# A minibinder against a bacterial protein-tyrosine-phosphatase

The starting design is a 64-residue minibinder that lays its third helix against a protein-tyrosine-phosphatase from Pseudomonadota. All structures and outcomes here are model predictions, not experimental measurements.

Target sequence: MMNNLLVICIGNICRSPMAQGLLHKAFPDKTIRSAGIDALVGYPADPHSIQIMQEQGIDISGHRAQRLTDRMVREADLILTMDTEQKRYIEKNYPAAKGKVLRSGEFGDFDIPDPYQQDMSSFRQTYRLISQGMAELARKIVQIG

Starting binder: MTLFQRQLAIYRAYIRARRERGDDDEDEERDEIIRAFLRQFGGLSESEFKLALILARVYVREQQ

Backbone model:
């Protein structure tokens, strides 16, 4: 059974903490982690992301950004990235990721833009895409496996 | 249980039987068998095929 999901973005403060929270709500018995390719290590999730997730009843205020490691990649059953560029980067630079990377928007064929340092409207647009991608992924995991 | 899940259960049993007989179980050969099985199943979009392959690999690994 697929039990270890790893969600990646660049900084691990804006996008992947929201995706992590949504996946954990969908799969409370699975291990859901997130990390950043160029993480703001130790920082909490962006205040915009915390507010949006709180509105959805999901508390990510305890999140602390962490750098992506080879061990996280090896331990993951499925790796989710925000866009095509991140997917290519992970596949190129982490041999253990080969064959287990999907974009978060895979089932709608979209990339999820980085709202970093933008306004709440930008964060809400990014959230809507993340929510769509995570919902479709969760449905497919249940259907297939 | 979906038709896909049932077919995957049959495939899991096949892999276990091969292992018990002492057959070579290299990751690439196993992956090729999984891909062939999934192609014959049919009805999967390209994205669904990718996810199904990932799920099948996890299942096979857990049976080791």
């Amino acid at each position: 059974m697929m039990n270890n999901l790893l969600v990646i973005c660049i900084g691990n403060i804006c996008r992947s903490p929201m995706a992590q929270g949504l996946l954990h709500k969908a799969f409370p018995d699975k291990t859901i982690r997130s990390a950043g390719i160029d993480a703001l290590v130790g920082y909490p999730a962006d205040p915009h992301s915390i507010q949006i997730m709180q509105e959805q009843g999901i508390d990510i205020s305890g999140h602390r950004a962490q750098r992506l490691t080879d061990r996280m990649v090896r331990e993951a059953d499925l790796i989710l990235t925000m866009d095509t560029e991140q997917k290519r980067y992970i596949e190129k630079n982490y041999p253990a990721a080969k064959g287990k990377v999907l974009r978060s928007g895979e089932f709608g064929d979209f990339d999820i833009p980085d709202p970093y340092q933008q306004d709440m409207s930008s964060f809400r647009q990014t959230y809507r895409l993340i929510s769509q991608g995570m919902a479709e992924l969760a449905r497919k995991i249940v259907q297939i496996g | 249980m979906t038709l896909f899940q049932r077919q995957l259960a049959i495939y899991r049993a096949y892999i276990r039987a091969r292992r018990e007989r002492g057959d070579d179980d290299e990751d690439e050969e196993r992956d090729e068998i999984i891909r062939a099985f999934l192609r014959q199943f049919g009805g999967l979009s390209e994205s669904e095929f990718k996810l199904a392959l990932i799920l099948a690999r996890v299942y096979v690994r857990e049976q080791q």

Binder Leu51 sits among target Leu102, Phe107, Lys140, Ile141 and Ile144, with binder Ile54 and Leu55 extending the nonpolar face. Binder Glu48 and Lys50 form salt bridges with target Lys140 and Glu106, respectively.

Each variant mutates the template, meaning the best binder so far. Its mutations carry forward only if it becomes the new template.

## The contact face of helix 3

Note re Phe4 to Leu, Lys50 to Val, Ile54 to Ala and Glu62 to Arg: predicted affinity weakens. No reliable pose emerges. Valine cannot keep the salt bridge to target Glu106, and alanine probably leaves a gap against target Leu78, Lys100 and Leu102.

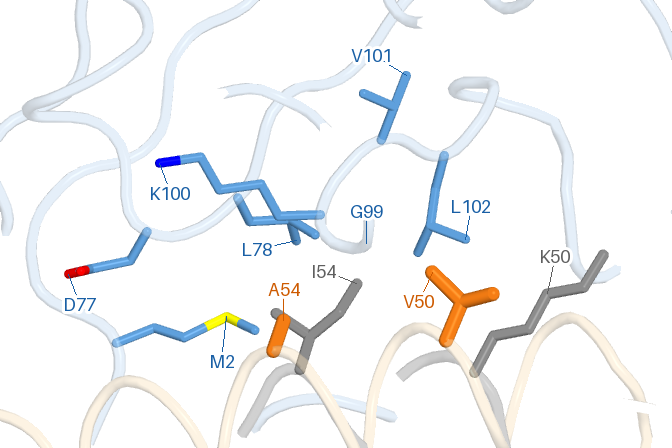
Ile54 to Ala and Lys50 to Val, with old side chains gray, new ones orange, and target residues including Leu78 and Leu102 blue. These views use one predicted model apiece and draw its polar contacts as dashes; only those that persist from model to model count as bonds in the text.

The short version for Glu48 to Asp, Lys50 to Arg, Arg57 to His and Glu62 to Ala: much worse predicted binding. Placement is uncertain. Positions 48 and 50 keep their charges but change reach, while the other mutations may cost hydrogen bonds to the target backbone at Gly99 and Met1.

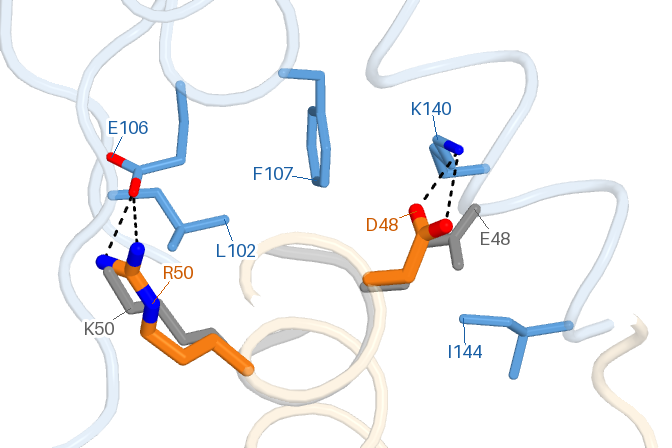
Glu48 to Asp and Lys50 to Arg, with target Glu106 and Lys140.

For the Glu48 to Asp and Ile54 to Val variant, predicted affinity relative to the template falls sharply. Each side chain loses just one carbon. That may leave them short of target Lys140 and Leu78, respectively, though there is no dependable pose to confirm it.

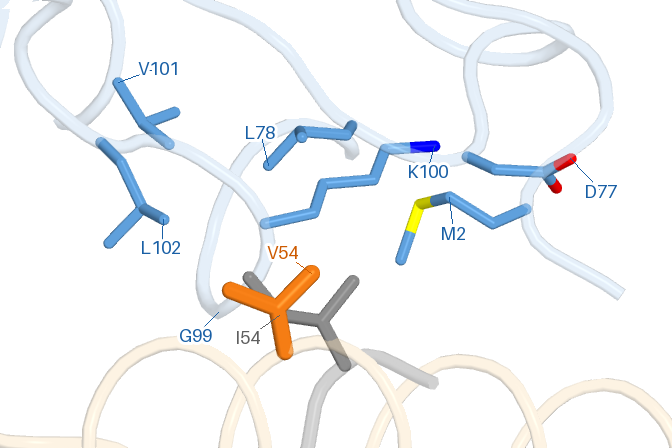
Ile54 to Val, with target Leu78, Lys100 and Leu102.

For the Glu48 to Lys and Ile54 to Met variant, computed affinity declines steeply. The binding mode is unresolved. Lysine would face the like charge of target Lys140, and flexible methionine may fit less snugly than branched isoleucine.

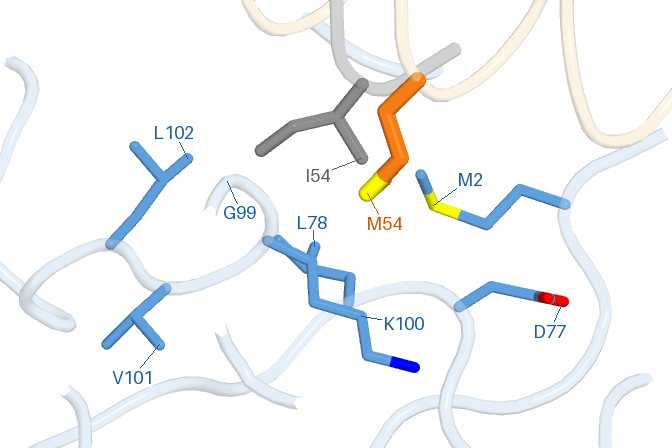
Ile54 to Met, laid onto the template's pose beside target Leu78 and Leu102.

The predicted effect of Gln5 to Thr and Leu51 to Arg is strongly detrimental. No convincing complex forms. Binder Gln5 only grazes target Gly145, so the likelier cause is arginine's charge entering the hydrophobic patch around target Leu102 and Phe107.

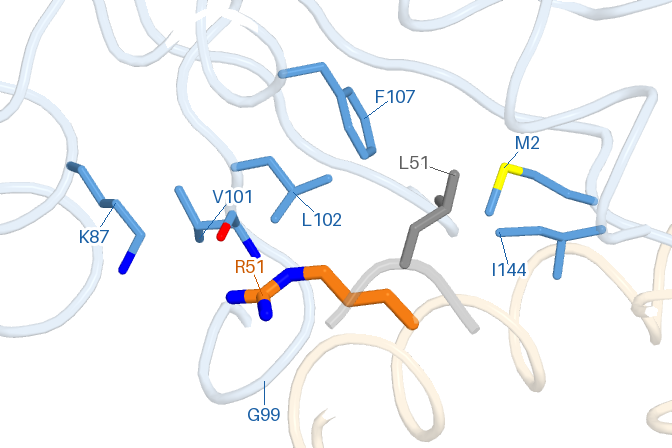
Leu51 to Arg, laid onto the template's pose near target Leu102, Phe107 and Ile144.

Note re Phe49 to Ala, Leu55 to Met, Val58 to Ala and Glu62 to Asp: predicted affinity improves greatly, and this becomes the template. Binder Met55 keeps leucine's contacts with target Met2 and Ile144 and adds Ile141, plausibly because an unbranched chain reaches farther. Binder Ala58 meets target Met2 as well as Asp77, binder Asp62 keeps the hydrogen bond to target Met1, and position 49 stays off the interface.

Binder Arg30 now rests on target Lys98 and Gly99, while binder Lys50 gives up its salt bridge. No single mutation can take the credit.

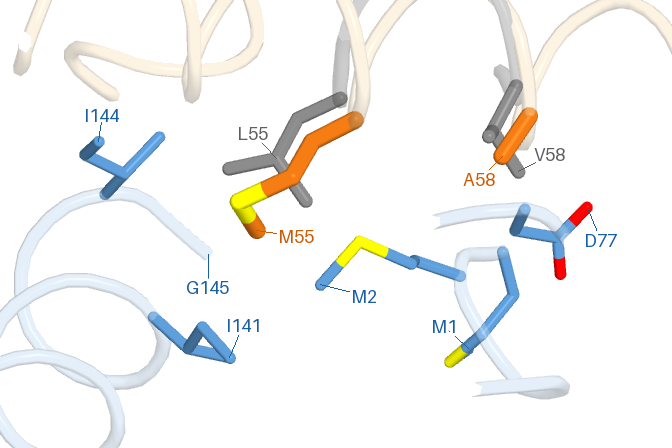
Leu55 to Met and Val58 to Ala, with target Met2, Asp77 and Ile141.

## Around the target's C-terminal helix

The short version for Glu48 to Gly and Ala52 to Val: much worse binding is expected. Glycine loses the salt bridge to target Lys140, hardly reaches target Phe107 and may loosen the helix. Position 52 touches target Ile144 either way.

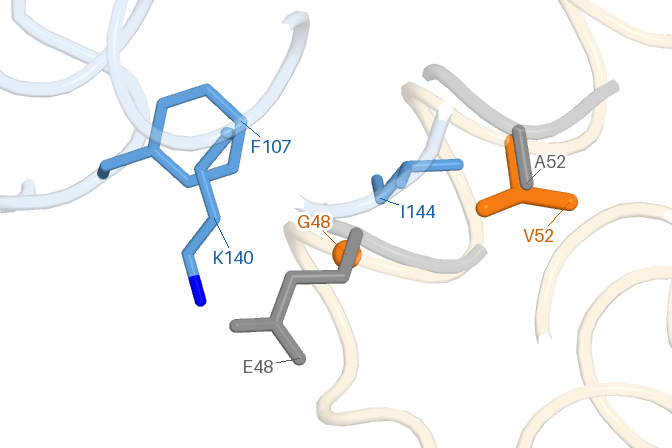
Glu48 to Gly and Ala52 to Val, with target Phe107, Lys140 and Ile144.

For the Gln7 to Thr, Ala17 to Gly, Leu53 to Lys and Ala56 to Ser variant, modelled affinity falls below the template's. Only Gln7 even brushes the target, at Ile144, and none of the replacements makes lasting contact. Binder Arg30 leaves target Lys98 and Gly99, perhaps an indirect result of less stable helices.

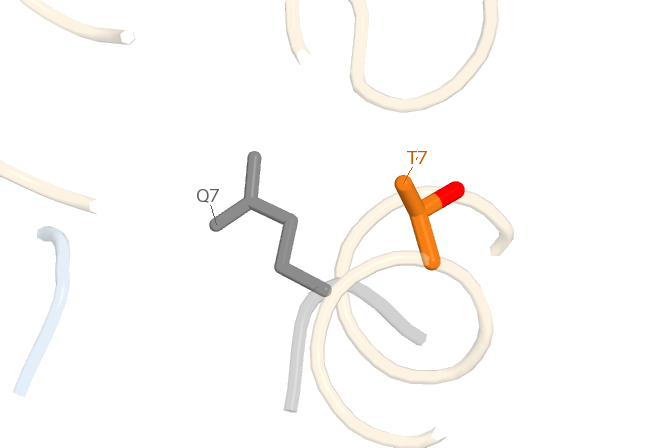
Gln7 to Thr, with the old binder laid onto the new pose and no target residue near enough to draw.

For the Ser47 to Val, Glu48 to Ala, Ile54 to Val and Tyr59 to Met variant, predicted affinity declines sharply. The pose is uncertain, but the new side chains at 47 and 48 cannot supply the hydrogen bond to target Glu106 or the salt bridge to target Lys140.

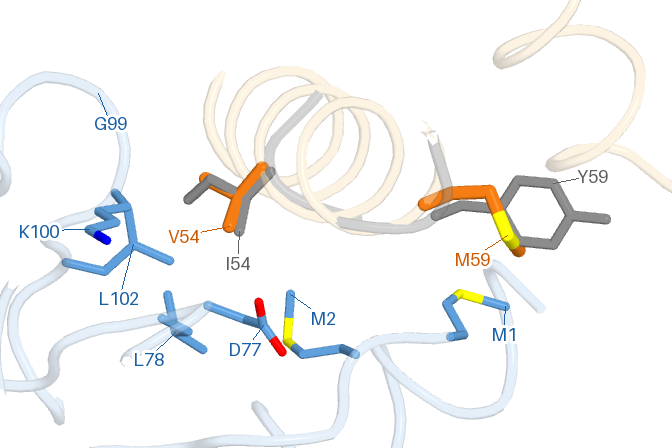
Ile54 to Val and Tyr59 to Met, with target Met1, Leu78 and Leu102.

The computed effect of Ile54 to Thr and Met55 to Val is severely detrimental. The binder finds no clear placement. Threonine would bring a hydroxyl to target Leu78 and Leu102, and valine is probably too short to reach target Ile141.

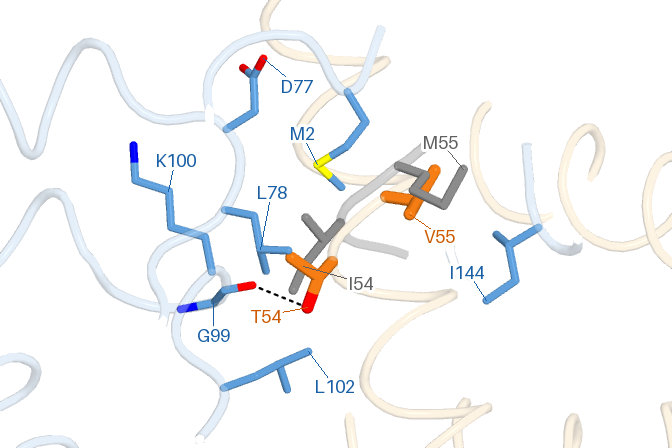
Ile54 to Thr and Met55 to Val, with target Met2, Leu78 and Ile144.

Note re Glu48 to Asp, Leu51 to Phe, Met55 to Tyr and Arg61 to Ala: predicted affinity weakens greatly. Phenylalanine keeps leucine's neighbours, but tyrosine loses target Ile141, aspartate loses target Phe107, and alanine drops a salt bridge to target Asp77. The aromatic rings may be too bulky to settle closely.

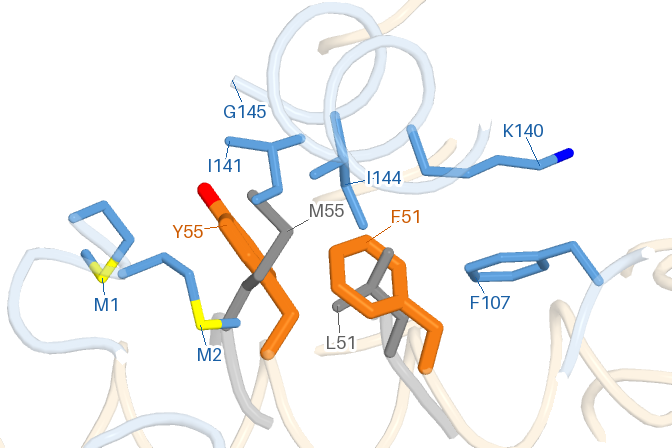
Leu51 to Phe and Met55 to Tyr, with target Met2, Phe107 and Ile141.

The short version for Gln7 to Ala and Tyr14 to Ile: better predicted binding, making this the template. Neither new side chain holds a target contact. However, binder Leu3 now leans on target Ile144, and binder Phe4 gains a backbone hydrogen bond to that residue and contact with target Gly145. The benefit may come from how helix 1 settles.

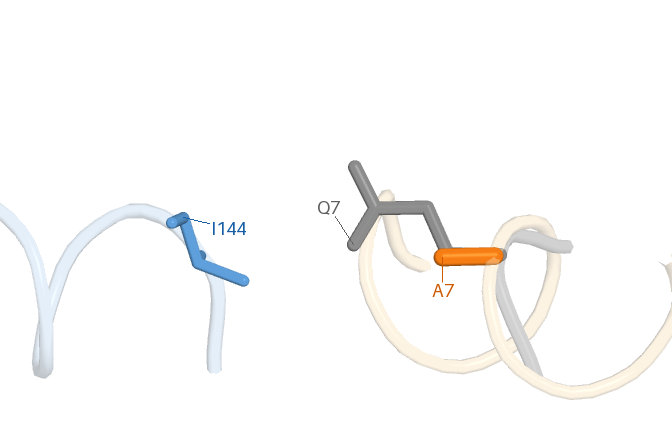
Gln7 to Ala, with target Ile144.

For the Leu44 to Phe and Glu48 to Asp variant, predicted affinity relative to the template falls. The loop phenylalanine gains contact with target Ile144. Aspartate keeps the salt bridge to target Lys140 but loses target Phe107, suggesting that glutamate's length matters alongside its charge.

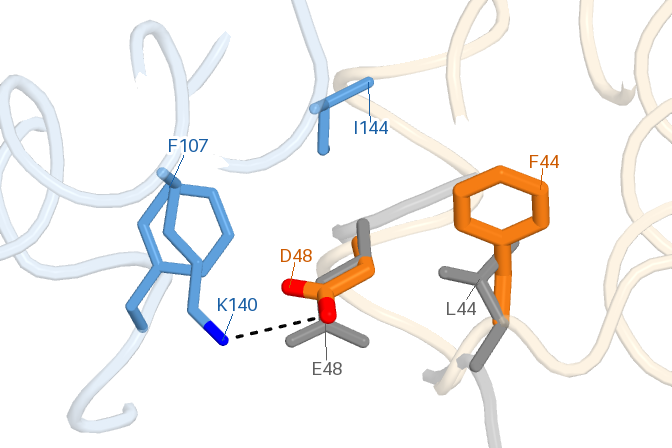
Glu48 to Asp and Leu44 to Phe, with target Phe107, Lys140 and Ile144.

## Toward the two ends of helix 3

For the Ser47 to Arg, Met55 to Ile, Tyr59 to Leu and Asp62 to Ala variant, modelled affinity declines steeply. Position 47 releases target Glu106 and Phe107, positions 59 and 62 release target Met1, and isoleucine retains only target Met2. The binder shifts, plausibly because both ends of the helix lose their hold.

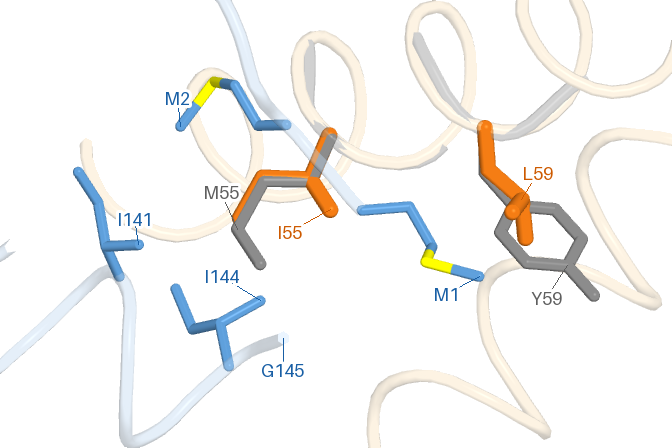
Met55 to Ile and Tyr59 to Leu, with target Met1, Met2 and Ile141.

The predicted effect of Ala17 to Glu, Met55 to Ile, Ala58 to Val and Asp62 to Arg is detrimental. Arginine gains a salt bridge to target Asp77, and valine adds target Met1. These gains apparently fail to offset position 55 losing target Ile141 and helix 1 leaving target Ile144.

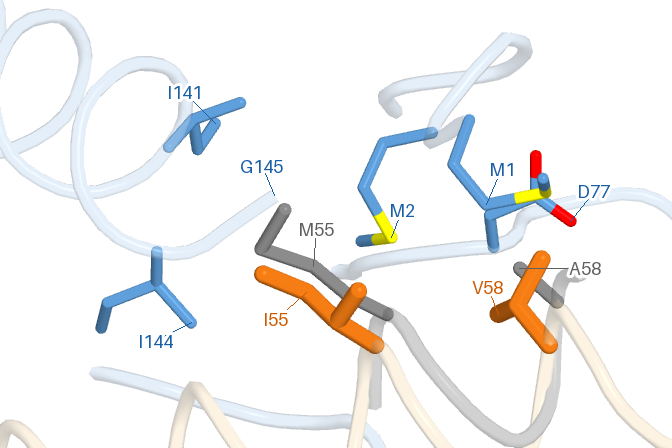
Met55 to Ile and Ala58 to Val, with target Met2, Asp77 and Ile141.

Note re Ser47 to Asn, Glu48 to Arg, Ala52 to Gly and Tyr59 to Arg: computed affinity weakens drastically. With no trustworthy pose, the reasons are tentative. Arginine at 48 may repel target Lys140, and glycine removes the methyl group that rests on target Ile144.

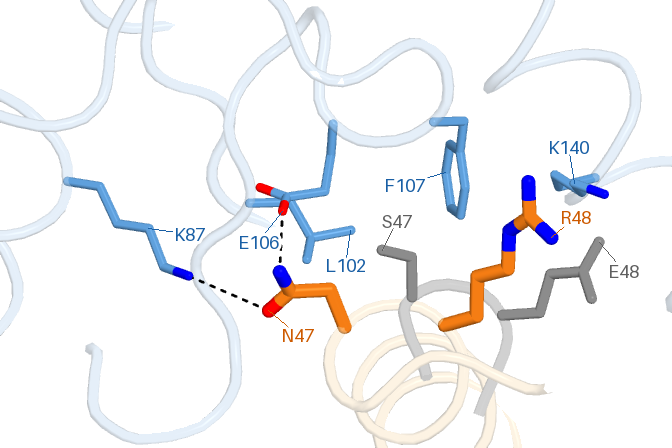
Glu48 to Arg and Ser47 to Asn, with target Glu106, Phe107 and Lys140.

The short version for Arg30 to Tyr, Lys50 to Tyr, Met55 to Trp and Ala58 to Tyr: far worse expected binding. The complex is poorly defined. Large rings at 55 and 58 probably crowd target Met2, which methionine and alanine both touch in the template.

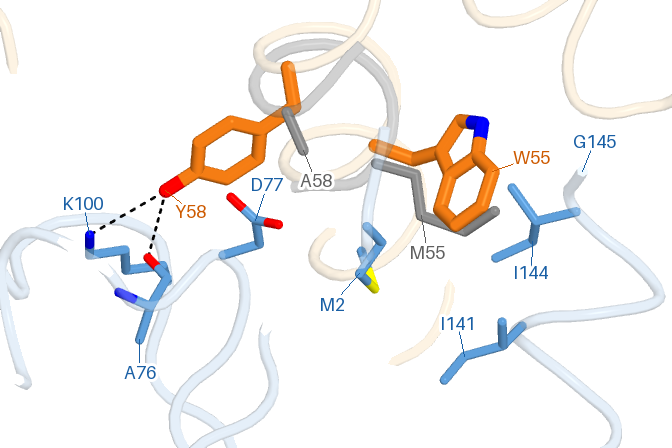
Met55 to Trp and Ala58 to Tyr, with target Met2, Asp77 and Ile141.

For the Glu48 to Lys and Tyr59 to Met variant, predicted affinity falls far below the template's. Position 59 still touches target Met1. Lysine finds a hydrogen bond to target Gln143 but replaces the salt bridge to target Lys140 with a like charge, the more probable cause.

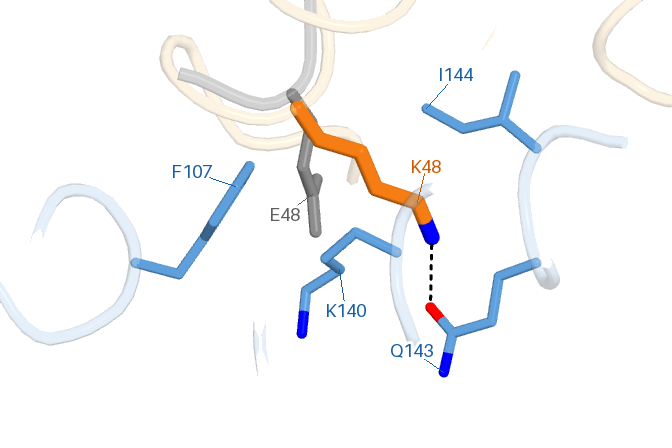
Glu48 to Lys, with target Phe107, Lys140, Gln143 and Ile144.

## The whole interface

The best design carries Gln7 to Ala, Tyr14 to Ile, Phe49 to Ala, Leu55 to Met, Val58 to Ala and Glu62 to Asp. It is predicted to bind far better than the start, with a confidently modelled interface.

Final binder: MTLFQRALAIYRAIIRARRERGDDDEDEERDEIIRAFLRQFGGLSESEAKLALIMARAYVRDQQ

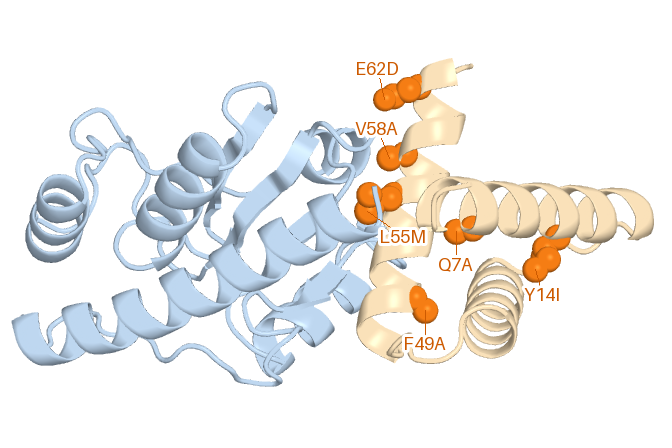
The final complex, with the target pale blue, the binder pale orange and side chains that differ from the start as orange spheres.

The predictions favor a helix with an aliphatic centre: binder Leu51 in the patch around target Phe107 and Ile141, binder Ile54 against target Leu78 and Leu102, and a long, flexible binder Met55 spanning target Met2, Ile141 and Ile144. Alanines at 52 and 58 flank this centre.

At the edges, they favor a small hydroxyl at 47 for target Glu106, glutamate at 48 for target Lys140 and Phe107, and binder Tyr59 and Asp62 beside target Met1. Binder Leu3 and Phe4 cover the target's C-terminus. The salt bridge from binder Lys50 appears dispensable.

Since every variant combines mutations, these preferences are inferences. The predictions argue against shortening position 48 or reversing its charge, burying a charge at 51, shrinking 54, and placing beta-branched or aromatic side chains at 55.